Reshaping a nanobody against a Bdellovibrio DUF4286 protein

An arginine on a strand of the target, a DUF4286 domain-containing protein from Bdellovibrio, offered a binder both a positive charge and a backbone open to hydrogen bonding. Nearby helices completed the site. All structures and outcomes described here were computed, by scoring predicted interfaces, and none was measured.

Target sequence: MVTYIVQLAVRWETYPEYVEWLKNEHIAEVLALPGFIKAELCLRKGGAMEASSKDVKIIYTLKDEDAIKTYMSEYAMQMREKGLEKFSGQFSAQREVWLETINFTSK

Starting nanobody: EVQLVESGGGLVQPGGSLTLSCAASGFTSSIFLMAWYRQAPGKKRELVAFIFDNGLTLYMDSVKGRFTISRDNAKNSVYLQMNSLRAEDTAVYYCAAEAQGGEPDSWGQGTLVTVSS

Predicted complex (target, then binder):
Amino acid sequence: MVTYIVQLAVRWETYPEYVEWLKNEHIAEVLALPGFIKAELCLRKGGAMEASSKDVKIIYTLKDEDAIKTYMSEYAMQMREKGLEKFSGQFSAQREVWLETINFTSK
Amino acid sequence: EVQLVESGGGLVQPGGSLTLSCAASGFTSSIFLMAWYRQAPGKKRELVAFIFDNGLTLYMDSVKGRFTISRDNAKNSVYLQMNSLRAEDTAVYYCAAEAQGGEPDSWGQGTLVTVSS
């Protein structure tokens, strides 16, 4: 399993609209792509109104290396452009890839 | 201004080797991903290899074992060592970069590799 992480800092004023766009539109579009298994949207509770930005994290699980290769080569630019079209200048992103993910589940 | 400049293309015989280089400049944030793509006449541009900022690499199946991607993060440069070249490797090779920030993706102008007897 491959883990792909997108860490976002979103302007405070834009944050509610950005999170609704993720929930209702963007994450589903990404999950429809080949080899995506699940996504986890991590939101911070609270936060001061005077802070200039608020953090959002999306953790995608992909099937294998071919899935992340396909995403990066065929789809990633298109998916990033959708966010830039709506929210240019209102967020920043940092990304990580982990090519081997081992999951543990409680019983 | 963001720029990617490829070099090292040329004419080579089958079985030969070439090293492609790409120097990136003008980025305001670190570069998450550097890649080589290629486009042969009449075909779509296709991925050749990726290298992430942590050194992880991915290759298309047809070049695995023959090509090696590497990067120098201090110079913001990426390299493609191409060995055991075949006629089907003939293409224009493009360097691409994705920065960590919200910057748009960037592409080079391309460098031609011709594999011919």

Numbering is sequential along each chain, and every substitution is in the nanobody.

Round 1 combined Q100D and G101Y in CDR3. Q100 had rested against target Q94 and hydrogen-bonded to the backbone of target R95, while G101 grazed target A93 and R95. The variant scored below the start. It could not be placed reliably, and neither substitution could be singled out.

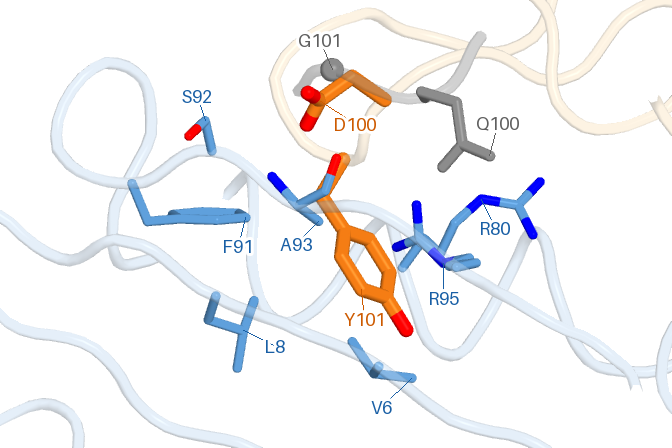
Q100D and G101Y overlaid on the earlier pose, with old side chains gray, new ones orange, and target residues including A93 and R95 blue. Here and below, any dashes link polar atoms that lie close in one sampled model; some don't hold up in repeat predictions, and the text doesn't count them.

Round 2 tried Q100N and G101S at the same positions beside the target strand. The modelled interaction got weaker, and its geometry was uncertain. Asparagine keeps glutamine's amide but is a carbon shorter, so reach may have mattered.

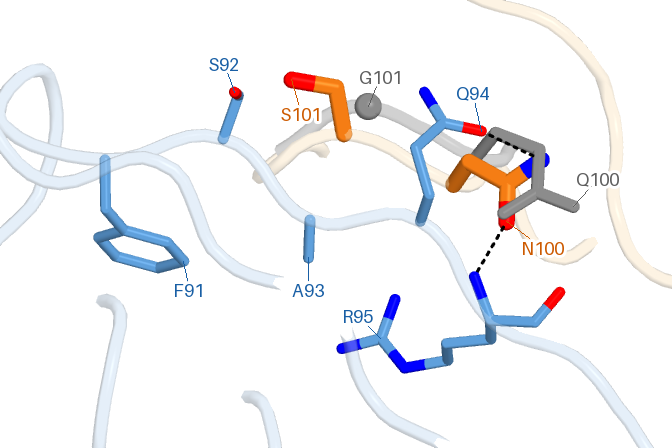
Q100N and G101S beside target A93, Q94 and R95.

Round 3 paired L33Q in CDR1 with E98L in CDR3. L33 had brushed target M72, and E98 had formed salt bridges with target R80 and R95. The pair was inferior by the score. Q33 still brushed M72 and L98 lay against R80, but the bridges vanished, as did framework contacts with target K69 and S73. Either loss could have contributed.

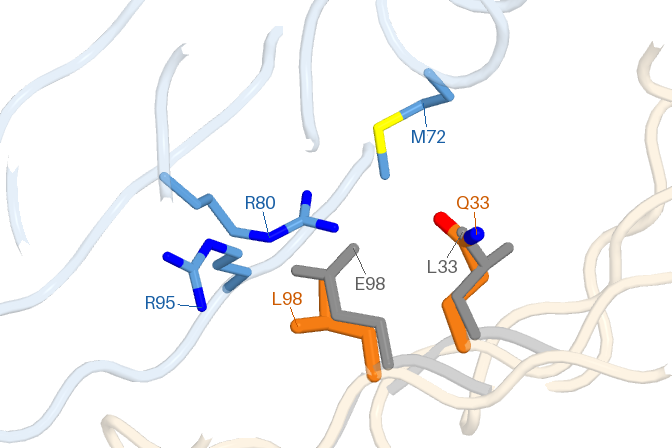
L33Q and E98L with target M72, R80 and R95.

Round 4 made Q100T alone, replacing the glutamine that held the backbone of target R95. It scored far below the running best and had no dependable placement. Short, branched threonine probably could not make the same hydrogen bond.

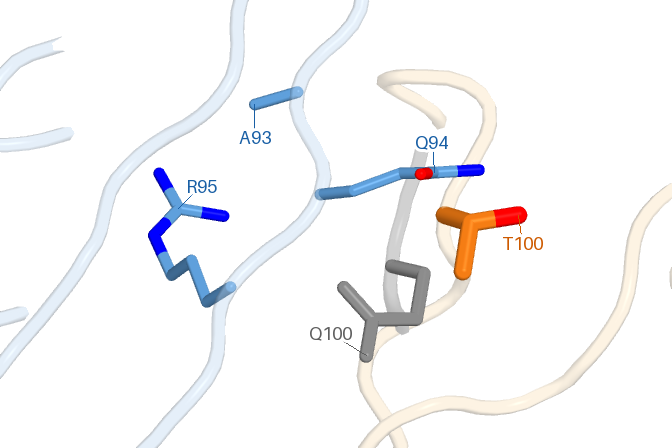
Q100T near target A93, Q94 and R95.

Round 5 introduced F50R in CDR2 and D105L in CDR3. F50 had covered target K69, M72 and S73, while D105 met target M77 and paired with target R80. The modelled interaction got much weaker, with no clear binding arrangement. A positive charge near K69 and a lost salt bridge were both plausible costs.

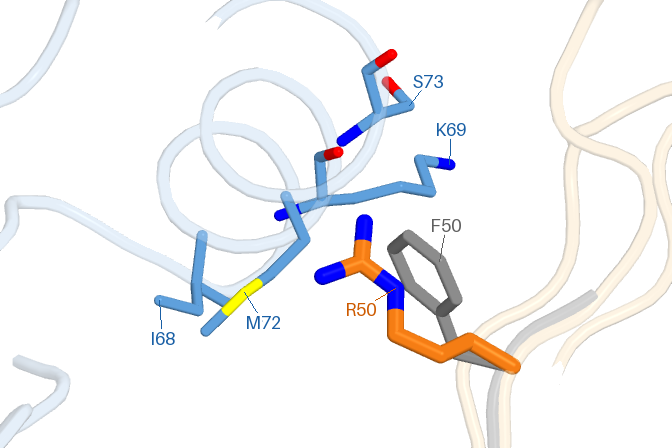
F50R overlaid on the earlier pose, with target K69, M72 and S73.

Round 6 joined L58V in CDR2 to G101L. L58 had contacted target E65, K69 and L99, and G101 had skimmed the target strand. The result was far inferior by the score, and its position unresolved. Valine may have fallen short, or leucine may have crowded the strand.

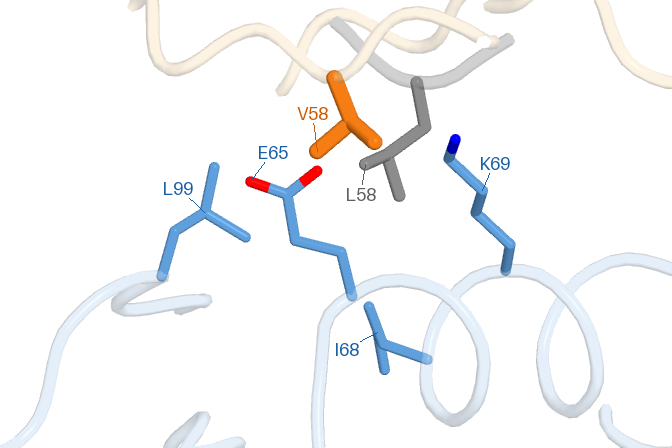
L58V with target E65, K69 and L99.

Round 7 added a hydroxyl through F32Y in CDR1, where the ring had nestled among target Y4, M72, R95, E96 and V97. This scored below the running best. No trustworthy pose emerged, but the larger, more polar ring may have fitted poorly there.

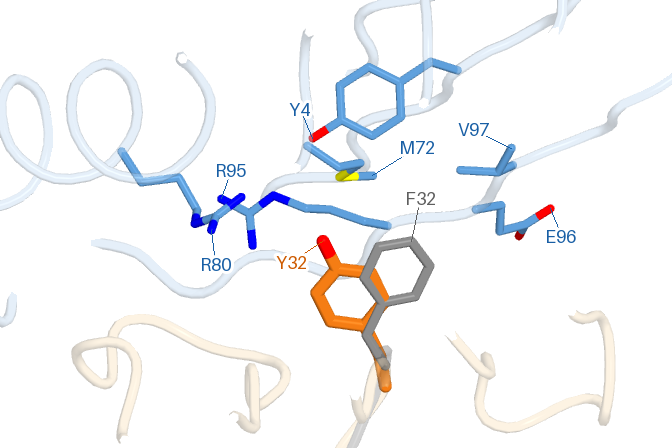
F32Y among target Y4, M72, R95 and V97.

Round 8 used F32S and D105S, removing that ring and the salt bridge to target R80. The score was about level, and the start remained the running best. The nanobody shifted: S32 hydrogen-bonded to the backbone of target A93, and S105 had no lasting partner. New contacts from nanobody L47 and F52 to target M72, and from D53 to target Q94, may have offset the losses.

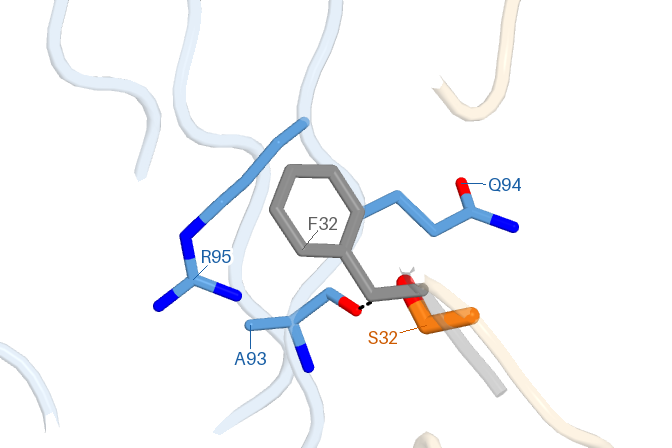
F32S near target A93, Q94 and R95, with the old binder overlaid on the new pose.

Round 9 brought L33E, at the edge of target M72, together with Q100H, at the contact with target Q94 and R95. The modelled interaction became much weaker, leaving no credible pose. A charge beside methionine or the loss of glutamine's hydrogen bond might explain it.

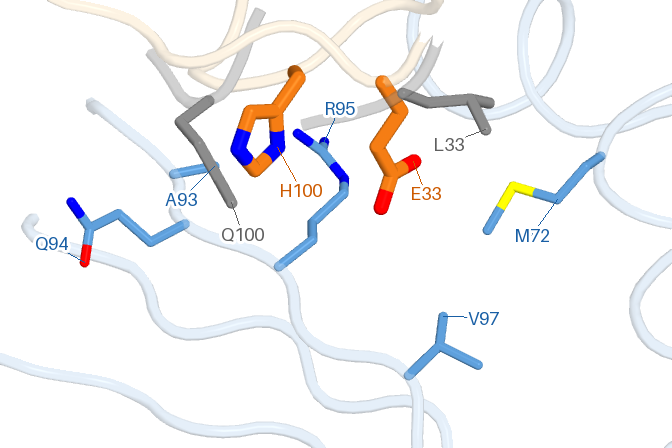
L33E and Q100H overlaid on the earlier pose, with target M72, Q94 and R95.

Round 10 combined F52L in CDR2 with G102S in CDR3. F52 had leaned on target V97, and G102 had lightly met target L84, S92 and A93. The variant scored far above the start and became the running best. In a shifted pose, L52 kept V97 and S102 settled against S92. Nanobody L56 and the T57 backbone reached target K69, and L58 reached target S73, while framework Y37 and L47 lost their contacts with that helix. Better seating of CDR2 may have helped, though the credit belonged to the pair.

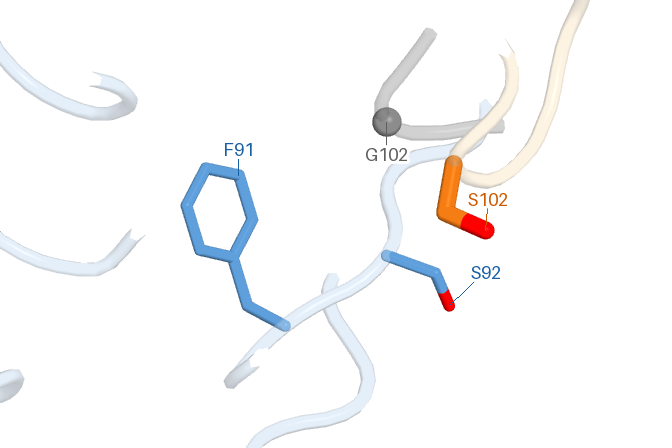
G102S beside target F91 and S92.

Round 11 made N54W in CDR2 and Q100L on this new background. N54 had hydrogen-bonded to the target backbone at V97, and Q100 at R95. The variant was far inferior by the score and could not be positioned with confidence. Hydrophobic replacements probably sacrificed both bonds.

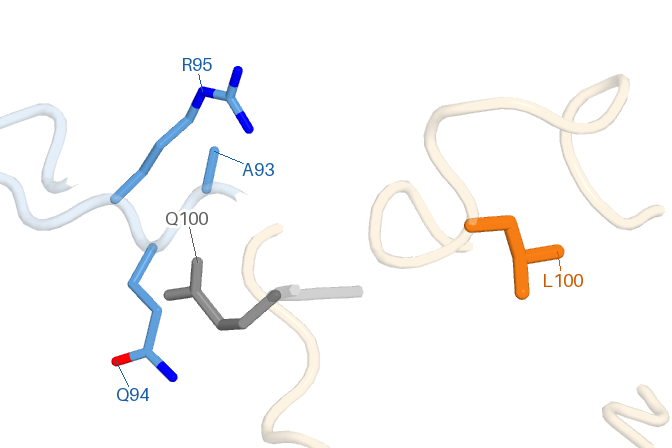
Q100L overlaid on the earlier pose, with target A93, Q94 and R95.

Round 12 tested D105G alone, removing a salt bridge to target R80. The modelled interaction weakened. G105 made no persistent contact, and nanobody Q100 no longer lay closely against target R95, suggesting that the aspartate both paired charges and steadied CDR3.

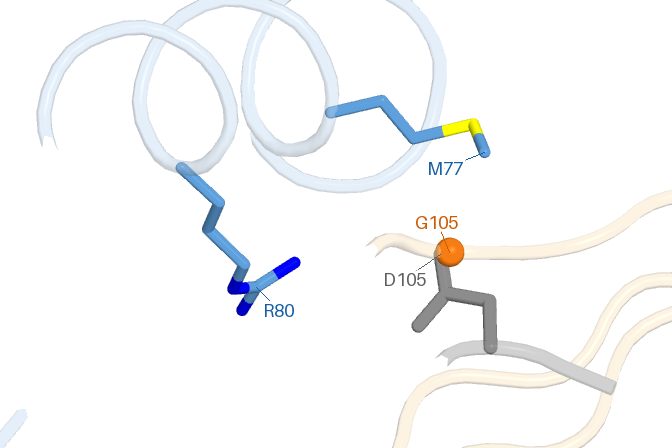
D105G with target M77 and R80.

Round 13 coupled F32L with L56Q in CDR2. F32 had touched target M72, R95 and V97, and L56 had touched target K69 and L99. The pair scored far below the running best. Its placement was uncertain, but reduced nonpolar contact was a possible cause.

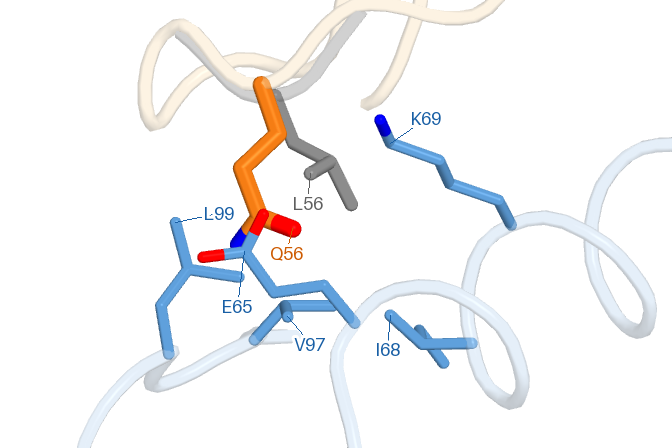
L56Q overlaid on the earlier pose, with target K69, V97 and L99.

Round 14 made P104Y, at a CDR3 proline with no stable target partner. It was superior by the score and was carried forward. Y104 lay against target L84, and neighbouring E103 gained contacts with target L84 and S88, including a hydrogen bond to the serine. The ring likely extended the interface over the leucine, and removing proline may have let the loop adjust.

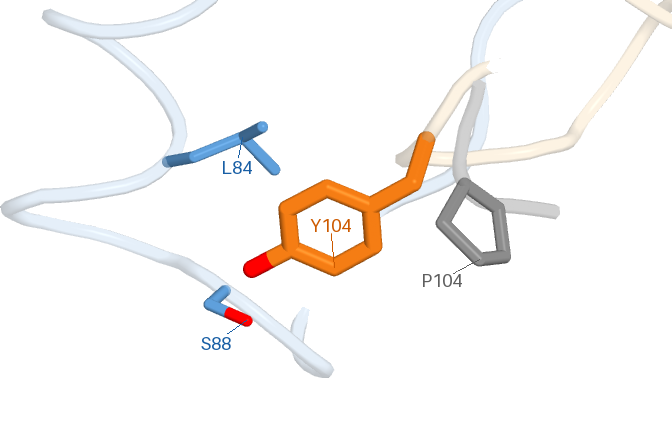
P104Y beside target L84 and S88.

Round 15 combined G101A and D105F. G101 had shared a backbone hydrogen bond with target A93, and D105 had paired with target R80. The modelled interaction got much weaker. A101 kept its bond and F105 contacted target M77 and R80, but the salt bridge disappeared and nanobody E103 lost target S88. The added hydrophobic contact apparently did not compensate, although alanine may also have strained the loop.

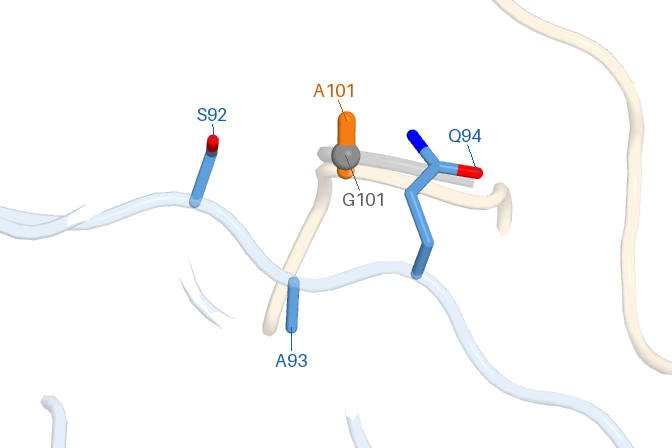
G101A with target S92, A93 and Q94.

Round 16 paired L58Y with E98L. L58 had touched target K69 and S73, and E98 had bridged to target R80 and R95. The variant scored above the running best and replaced it. Y58 kept S73, and L98 rested against R80. The backbones of nanobody S102 and E103 gained hydrogen bonds to target R95 and R80, respectively, perhaps making up for the lost bridges. E98L had also appeared in the inferior pair of round 3, so its partner substitution or the background seemed to matter.

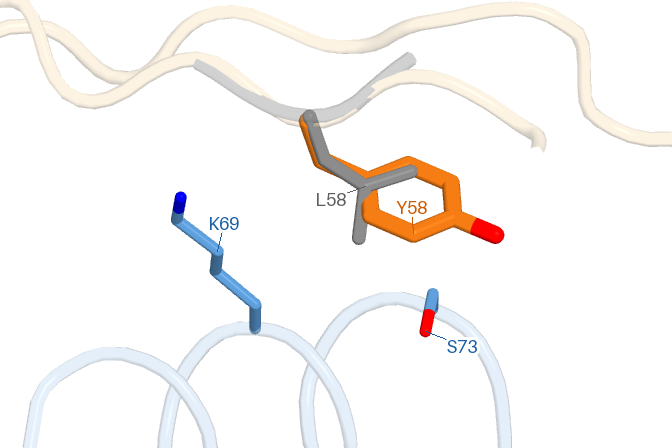
L58Y near target K69 and S73.

Round 17 placed two acids in CDR2 with F50E and Y58E. Both rings had contacted target S73, and F50 also target M72. The design was far inferior by the score, with no settled pose. Glutamates were probably poor replacements for broad aromatic surfaces, even with target K69 nearby.

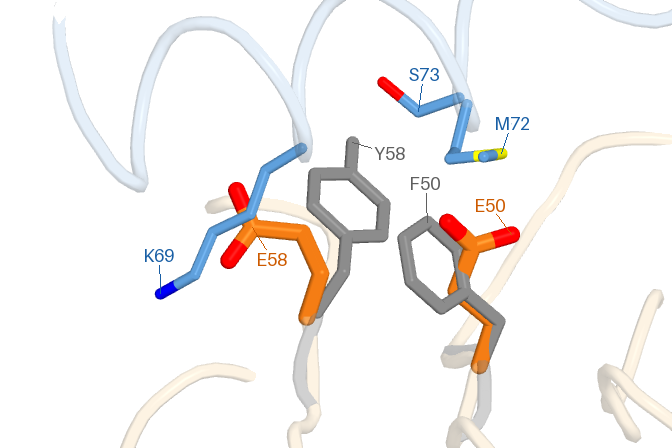
F50E and Y58E overlaid on the earlier pose, with target K69, M72 and S73.

Round 18 made L52K, where leucine had sat against target V97. It scored far below the running best and gave no reliable arrangement. This nonpolar spot had accommodated phenylalanine and leucine, and likely disfavored a charge.

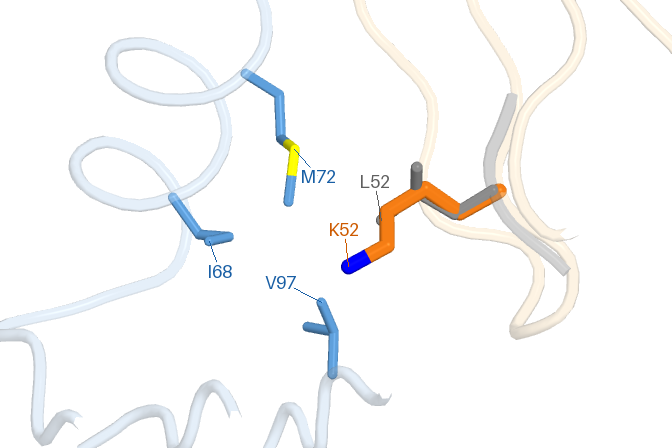
L52K overlaid on the earlier pose, with target I68, M72 and V97.

The overall best was the round 16 design, which carried F52L, L58Y, E98L, G102S and P104Y. It scored far above the start, and its interface was predicted with confidence.

Final nanobody: EVQLVESGGGLVQPGGSLTLSCAASGFTSSIFLMAWYRQAPGKKRELVAFILDNGLTYYMDSVKGRFTISRDNAKNSVYLQMNSLRAEDTAVYYCAALAQGSEYDSWGQGTLVTVSS

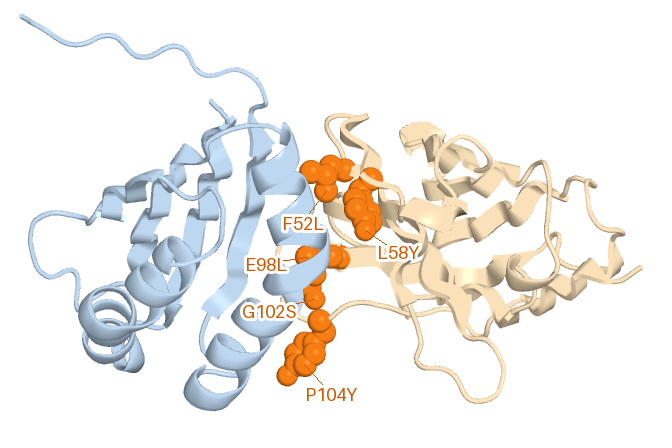
The final complex, with the target pale blue, the nanobody pale orange, and side chains that differ from the start as orange spheres.

For this target, the predictions favored nonpolar or aromatic side chains at nanobody positions 32, 50, 52, 56 and 58, covering target K69, M72, S73, V97 and L99. In CDR3, they favored glutamine at 100 to reach the target backbone, small residues at 101 and 102 along the strand, tyrosine at 104 against target L84, and aspartate at 105 opposite target R80. Leucine at 98 was acceptable in the best design, where nanobody E103 formed a salt bridge with target R95. The clearest changes to avoid, each tested alone, were Q100T, L52K, F32Y and D105G. Paired substitutions also argued, less directly, against a charge at 50 or added bulk at 101.